Interviewer: What surface does this minibinder cover? The target is the F17 fimbrial protein: MKLYPSALITGLCGLLAMPAAMAADGTIDFLGRIIGPTCDINDGNPSFNVELPTVSTTALSVVGKSAGRQPFQIRLTGCVPETGRVMTYFEPGPTINPRTGRLITNTGVGQAGNVEVGLLNNQQRTMDLREGPGFQDSQVVDITAGNAYLDYFAEYMPVGSVTPGDVRTQVRYSIVHY

The starting binder is: MIKFSGDYKLQEMKELSDGNIWIYPNESSKDNIDLALMLDKKEKLVWVHFFDKDDNYLDVKEIPLDEFDFSDFGIELN

Here is the predicted structure of the unmutated complex.
Amino acid sequence: MKLYPSALITGLCGLLAMPAAMAADGTIDFLGRIIGPTCDINDGNPSFNVELPTVSTTALSVVGKSAGRQPFQIRLTGCVPETGRVMTYFEPGPTINPRTGRLITNTGVGQAGNVEVGLLNNQQRTMDLREGPGFQDSQVVDITAGNAYLDYFAEYMPVGSVTPGDVRTQVRYSIVHY
Amino acid sequence: MIKFSGDYKLQEMKELSDGNIWIYPNESSKDNIDLALMLDKKEKLVWVHFFDKDDNYLDVKEIPLDEFDFSDFGIELN
């Protein structure tokens, strides 16, 4: 085995003079994890469909007069910690109408026209989805024994002369822990 | 760089608590299209919502944040 000449040997001698008092018998590693608050959402199915009722265009004949109000729930279980306060935040995205705060629906062949989907809180008051967390009028609920039930409503809202067809929209959401 | 043909100027900006920003330009005097923009910091996108002069919703386009020219709206970035 070759080493480079005398100059390297001189430098290494200085390093070999380190005190033996630095010797240890072993190392103890402390490993762990710290997490934020968590809940299971809808038994592990956080992405889900809400089926709005089929309604006639005659039920949607007056702009601003809603129809087809449908309850839906976001069910939280297995929350850690088992107490606390939670709220649904309906996140920004392409479906949030900046003029109305409601959900824009799909357009095109076979799709209904001039209709939006409004979301309502547990007191059936319209929420403004343009707003940030805590300002949408989404309710805060208590976690009790690791469970919380976030109740909402969705409805059709005419914004013009409604034409018949399918209605499809979506929104992302997150659970805000307080 | 995507350019807008209207004479839009910043009228209002509203920053949400999650850092996303609504940007509301004035109505253009050069065309019949109004805009509302959402700067989505998480997705690194600008959602551009289009309305006609009667506030009927027309369309939404997504533009990557790195490709959006805020100077078209009188907004200077520091």
């Amino acid at each position: 085995m070759k080493l480079y000449p005398s100059a390297l040997i001189t430098g290494l001698c200085g390093l070999l003079a380190m005190p033996a008092a630095m010797a240890a018998d072993g190392t103890i590693d402390f490993l762990g994890r710290i997490i934020g608050p968590t809940c299971d959402i809808n038994d592990g199915n956080p992405s889900f469909n809400v089926e709005l009722p089929t309604v006639s265009t005659t039920a949607l004949s007056v702009v601003g007069k809603s129809a087809g109000r449908q309850p839906f729930q976001i069910r939280l279980t297995g929350c850690v910690p088992e107490t606390g306060r939670v709220m649904t935040y309906f996140e920004p995205g392409p479906t949030i109408n900046p003029r109305t705060g409601r959900l824009i629906t799909n357009t095109g062949v076979g799709q209904a026209g001039n209709v939006e989907v409004g979301l309502l809180n547990n007191q059936q008051r319209t929420m403004d989805l343009r707003e940030g967390p805590g300002f949408q009028d989404s309710q805060v609920v208590d976690i009790t024994a690791g469970n919380a039930y976030l109740d909402y409503f969705a409805e059709y809202m005419p914004v013009g002369s409604v034409t018949p067809g399918d209605v499809r929209t979506q929104v992302r959401y997150s659970i805000v822990h307080y | 760089m995507i350019k807008f043909s209207g004479d839009y100027k910043l009228q209002e900006m509203k920053e949400l608590s999650d850092g996303n920003i609504w940007i509301y330009p004035n109505e253009s005097s050069k065309d019949n299209i109004d805009l509302a923009l959402m700067l989505d910091k998480k997705e690194k996108l600008v959602w551009v919502h289009f309305f006609d002069k009667d506030d009927n919703y027309l369309d939404v386009k997504e533009i990557p944040l790195d490709e959006f020219d805020f100077s078209d709206f009188g907004i200077e970035l520091n």

Designer: Its sheet lies against target loops rich in proline and glycine, with charged residues around the edge. Every structure and binding effect here is computed, and none is measured. Residues I number 89 or higher are the target's, and lower numbers are the binder's. Each mutant is compared with the incumbent, the best design so far.

Interviewer: What does E43Y do, in a binder loop?

Designer: It is predicted to bind better and becomes the incumbent. Glu43 forms a salt bridge with Arg172, whereas tyrosine rests against that arginine. Asp40 also loses its bridge to Arg172, while Ser17 gains a hydrogen bond to the Pro133 backbone. Charge pairing with Arg172 seems dispensable.

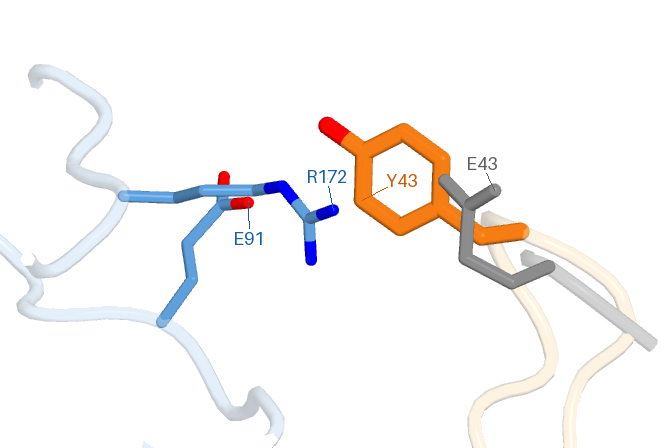
E43Y near Glu91 and Arg172, with the old side chain gray, the new one orange and target residues blue. Here and below, any dashes link polar atoms that lie close in one sampled model; the description keeps to bonds found in a majority of the models.

Interviewer: And W22F/W47N/Y57W?

Designer: Predicted affinity is lower. Trp22, on the second strand, lies against Pro98 and Arg130 and hydrogen-bonds to the Arg130 backbone. Phenylalanine has no ring NH and keeps only the Arg130 packing. Asn47 holds Pro94 but loses Gly93, and Trp57 still meets Ile104. The lost bond may matter, but the swaps can't be separated.

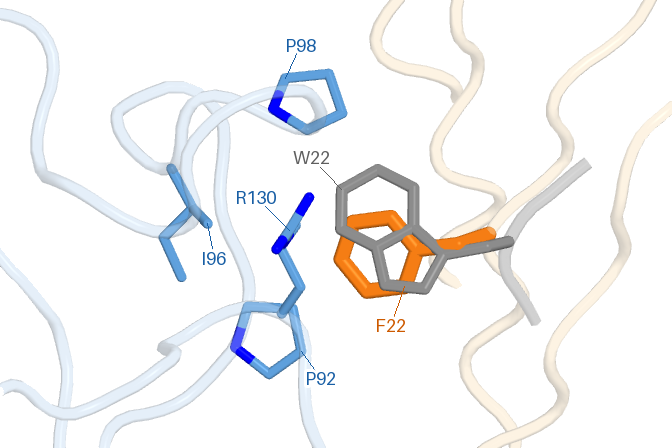
W22F with the target's Pro92, Ile96, Pro98 and Arg130.

Interviewer: What about A36S/F51Y, on neighboring strands?

Designer: That mutant scores far below the incumbent. Ala36 and Phe51 both sit against Pro98. Serine stays there and adds a hydrogen bond to Arg99, while tyrosine keeps Arg99, leaves Pro98 and bonds to Asn97. Perhaps the new bonds don't repay the cost of taking hydroxyls out of water.

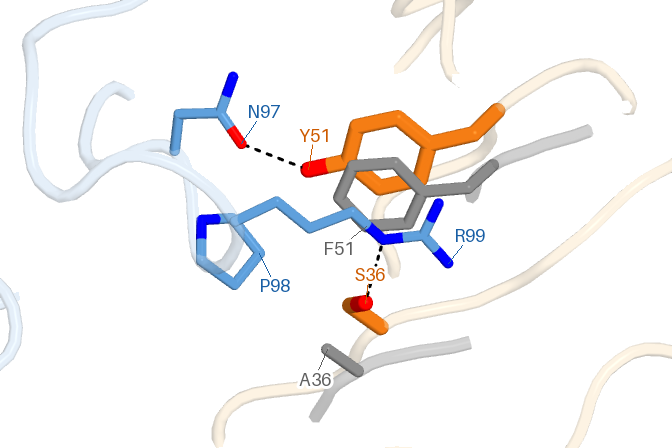
A36S/F51Y beside Asn97, Pro98 and Arg99.

Interviewer: How does I21R/I33L/H49F fare?

Designer: It is predicted to boost binding, so all three swaps carry forward. His49, on the fourth strand, contacts just Pro98 in the incumbent. Phenylalanine reaches Pro94, Ile96, Pro98 and Ile104, a nonpolar patch suited to a greasy ring. Positions 21 and 33 make no consistent contact before or after, so Phe49 is the likeliest cause, though it isn't isolated.

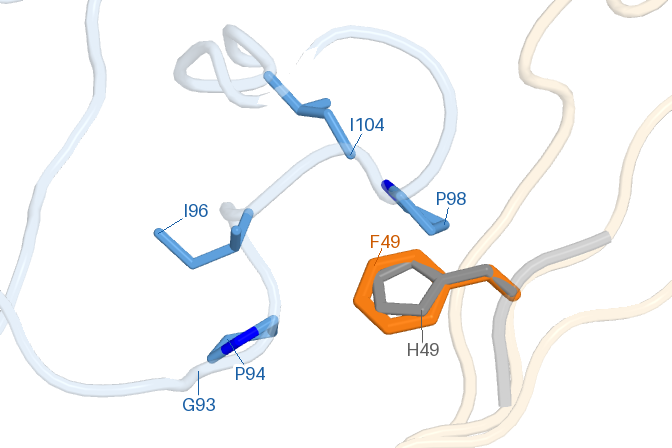
H49F among Gly93, Pro94, Ile96, Pro98 and Ile104.

Interviewer: What happens with N20S/F49M?

Designer: Predicted affinity falls sharply. The loop residue Asn20 only grazes Pro92, while Phe49 fills the nonpolar patch. The mutant has no reliable docked arrangement, so I can't describe new contacts. A flexible methionine may substitute poorly for a flat ring, but that is inference.

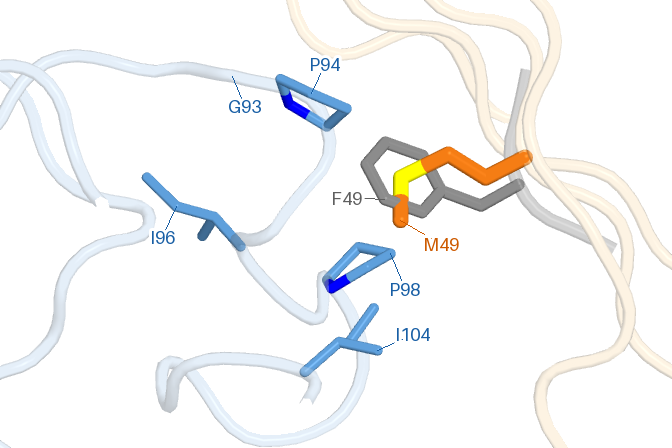
F49M with Gly93, Pro94, Ile96, Pro98 and Ile104.

Interviewer: And W22F/Y24D, both on the second strand?

Designer: The pair is predicted to bind far worse. Phe22 gives up tryptophan's backbone bond and Pro98 contact, and hardly reaches Arg130. Position 24 is marginal either way, with tyrosine brushing Arg99 and aspartate brushing Pro98. Both mutants carrying W22F fall behind, which suggests tryptophan is useful in this pose.

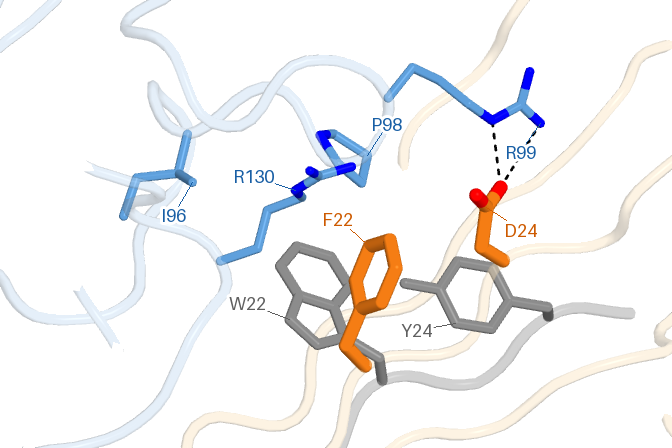
W22F/Y24D near Ile96, Pro98, Arg99 and Arg130.

Interviewer: What does Y57F do alone?

Designer: It scores level with the incumbent, which stays. Either ring at this loop position leans on Ile104, so the hydroxyl appears to add little.

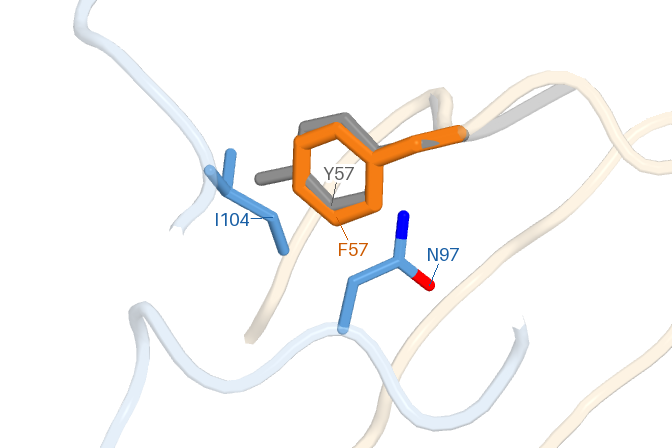
Y57F beside Asn97 and Ile104.

Interviewer: How about F51Y/D55E?

Designer: That is predicted to diminish binding greatly. Tyr51 keeps phenylalanine's contacts with Pro98 and Arg99 and adds a hydrogen bond to Asn97. In the adjoining loop, Asp55 forms a salt bridge with Arg99, but the longer glutamate scarcely touches it. The right charge apparently needs the right reach. Tyr51 also features in an earlier large drop, so either swap could be responsible.

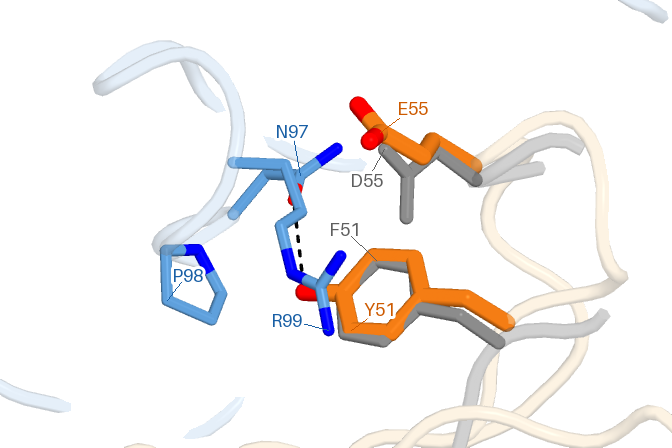
F51Y/D55E with Asn97, Pro98 and Arg99.

Interviewer: And Y43R/D55L?

Designer: The mutant is predicted to bind worse. Arg43 lies against Arg172 as tyrosine does and gains a salt bridge to Glu91, but it brings two positive charges together. Leu55 touches Arg99 without aspartate's ability to pair with its charge. Either could be costly.

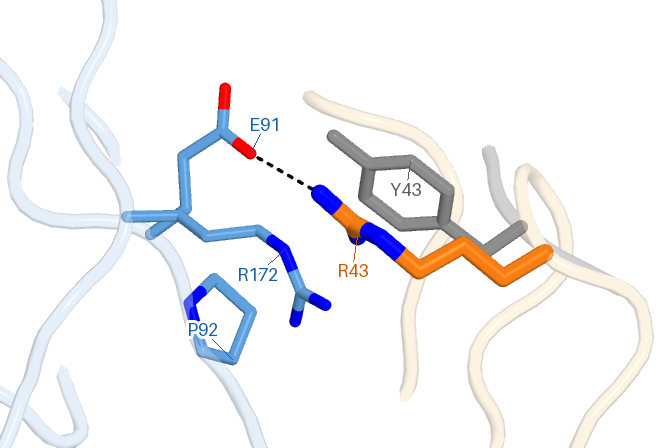
Y43R near Glu91, Pro92 and Arg172.

Interviewer: What about F51L, on the fourth strand?

Designer: Predicted affinity is about the same. Leucine covers Pro98 and Arg99 just as phenylalanine does, so nonpolar bulk seems sufficient here, aromatic or not. Phe51 stays.

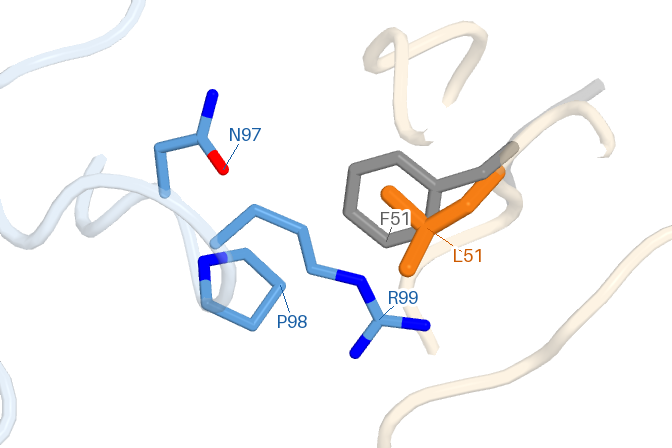
F51L against Asn97, Pro98 and Arg99.

Interviewer: And W47D, on that same strand?

Designer: It scores roughly even with the incumbent, which is unchanged. Trp47 covers Gly93 and Pro94, and aspartate only skims them. Meanwhile Glu62 settles against Pro94 and Asp40 regains its bridge to Arg172. Those may compensate, or the large ring may simply contribute little.

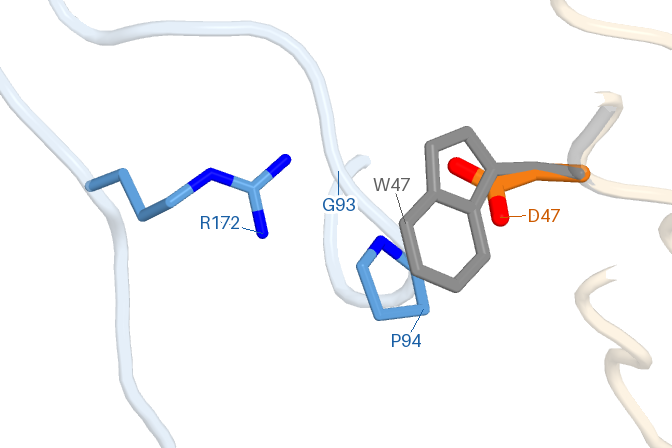
W47D with Gly93, Pro94 and Arg172.

Interviewer: What comes of K14R/Y43R?

Designer: Predicted binding hardly moves, and neither swap is kept. On the first strand, Arg14 preserves lysine's salt bridge to Glu131. Arg43 again pairs with Glu91 while crowding the like-charged Arg172. Since Y43R is tolerated here, D55L becomes the likelier cause of the drop with Y43R/D55L.

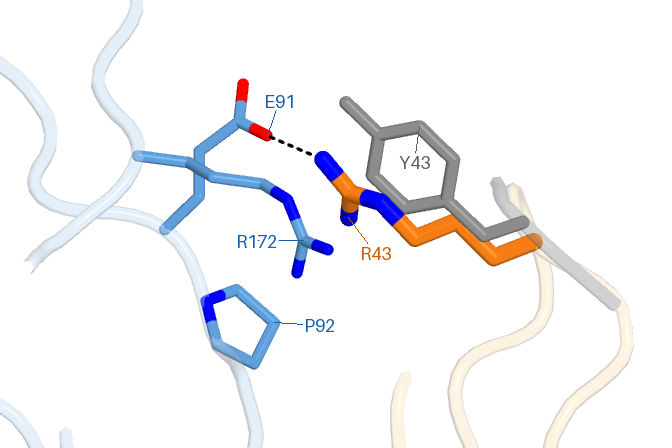
Y43R alongside Glu91, Pro92 and Arg172.

Interviewer: How does L16I/F49Y compare?

Designer: It is predicted to bind about as well, so the incumbent stands. Ile16 meets Gly132 as leucine does. Tyr49 keeps Pro98 and Ile104, and trades packing on Pro94 and Ile96 for hydrogen bonds to the Gly93 and Ile96 backbone. The patch seems to accept a hydroxyl that finds partners.

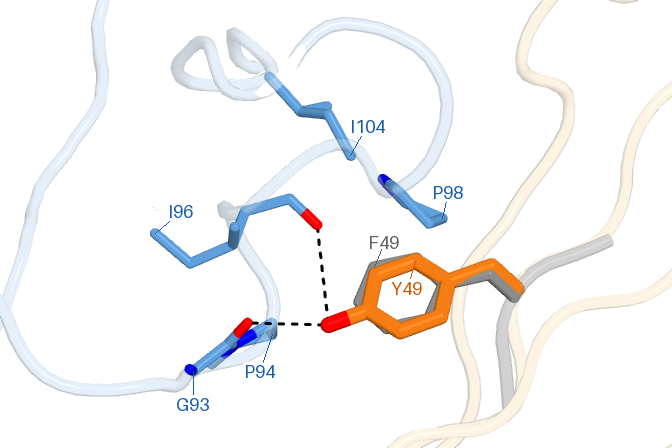
F49Y among Gly93, Pro94, Ile96, Pro98 and Ile104.

Interviewer: And D18F/D55Y, both in loops?

Designer: Predicted affinity is far lower. Asp18 hydrogen-bonds to Tyr89 and touches Pro133, and Asp55 pairs with Arg99. With bulky rings replacing both, no dependable pose emerges. Losing two polar anchors is a plausible cause, but I can't divide the blame.

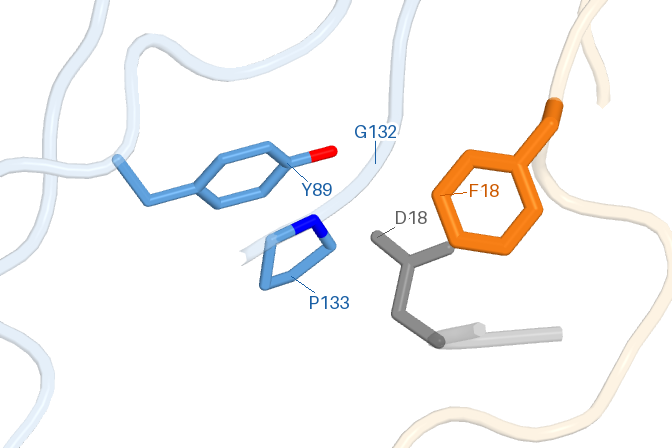
D18F, laid onto the earlier design's pose, near Tyr89, Gly132 and Pro133.

Interviewer: What about L16F/D34E/A36H?

Designer: It scores well below the incumbent. Phe16 adds Glu131 to leucine's Gly132 contact. On the third strand, Glu34 turns a glancing contact with Arg99 into a salt bridge, and His36 keeps alanine's Pro98 contact while hydrogen-bonding to Arg99. These gains don't explain the loss. Both mutants replacing Ala36 fare badly, so that spot may prefer something small and nonpolar.

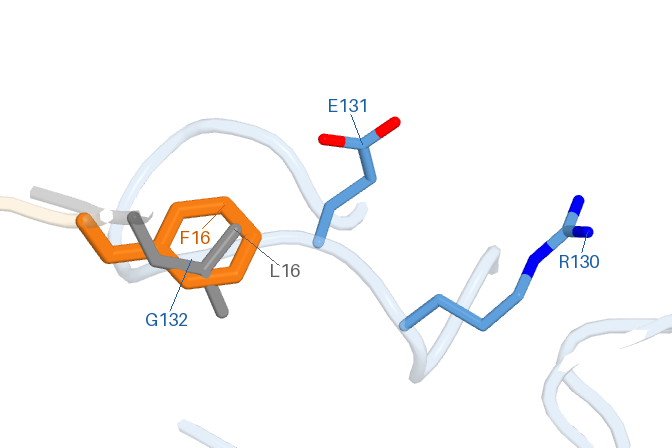
L16F beside Arg130, Glu131 and Gly132.

Interviewer: And L16K/D55S?

Designer: They are predicted to diminish binding sharply. The binder shifts, with Lys16 touching Pro133 instead of leucine's Gly132, and Lys14 losing its bridge to Glu131. Ser55 is uncharged and barely reaches Arg99, although Asp34 picks up a bridge there. Every mutant replacing Asp55 falls behind, always with another swap alongside.

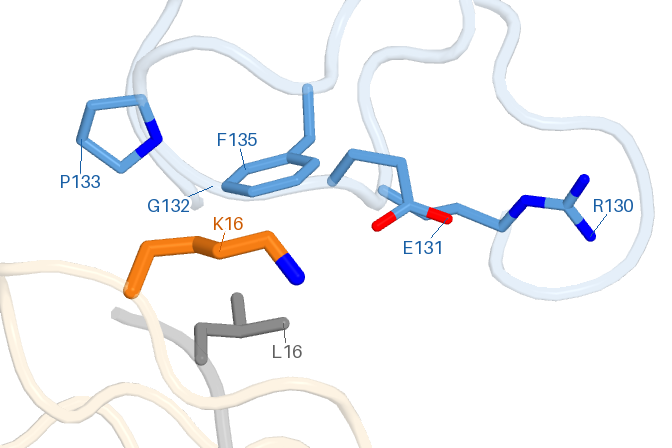
L16K with Arg130, Glu131, Gly132, Pro133 and Phe135.

Interviewer: What does P25Y/Y57F do?

Designer: It is predicted to bind better and takes over as incumbent. Pro25, on the second strand, has no lasting target contact, but tyrosine hydrogen-bonds to the Pro98 backbone. Phe57 stays on Ile104, and since Y57F alone is neutral, P25Y probably drives the gain.

The pose also shifts. Leu16 moves from Gly132 to Arg130, Ser17 bonds to Glu131, Asp18 leaves Tyr89, and Lys14 exchanges its Glu131 bridge for a place near the like-charged Arg130. So the benefit may involve more than one new bond.

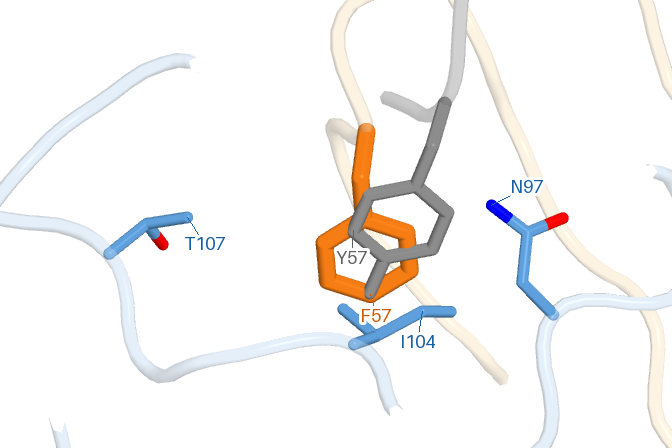
Y57F near Asn97, Ile104 and Thr107.

Interviewer: Which design is best overall?

Designer: That one, carrying I21R/P25Y/I33L/E43Y/H49F/Y57F. It is predicted to bind far better than the start, with a confidently modelled interface. Its sequence is: MIKFSGDYKLQEMKELSDGNRWIYYNESSKDNLDLALMLDKKYKLVWVFFFDKDDNFLDVKEIPLDEFDFSDFGIELN

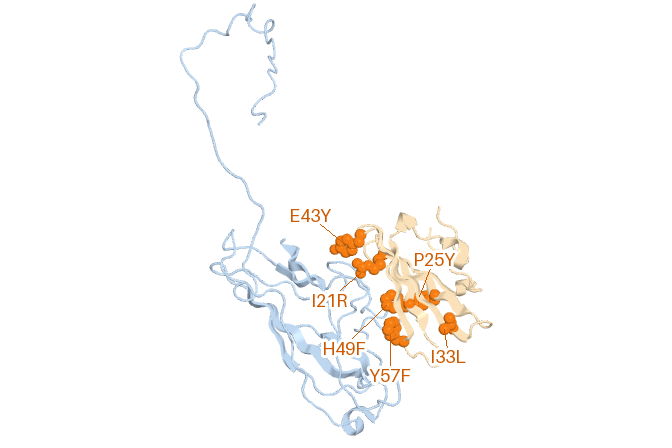
The final complex, with the target pale blue, the binder pale orange and side chains that differ from the start as orange spheres.

Interviewer: So what does this target want from a binder?

Designer: The predictions favor nonpolar cover over Pro94, Ile96, Pro98 and Ile104. That means an aromatic ring at 49, phenylalanine or leucine at 51, a ring at 57 and probably alanine at 36. Around that core, they favor Asp55 pairing with Arg99 and Tyr25 reaching the Pro98 backbone. In the final pose, Tyr43 hydrogen-bonds to Glu91, Asp34 also pairs with Arg99, and Arg21 bonds to Tyr89 and the Arg130 and Glu131 backbone. Position 47 seems forgiving.

They argue against replacing Asp55 or Ala36, and against tyrosine at 51, methionine at 49 or phenylalanine at 22. Those warnings all come from combined swaps, and Trp22's contacts belong to the earlier pose. Extra hydrogen bonds or salt bridges alone don't reliably raise predicted affinity.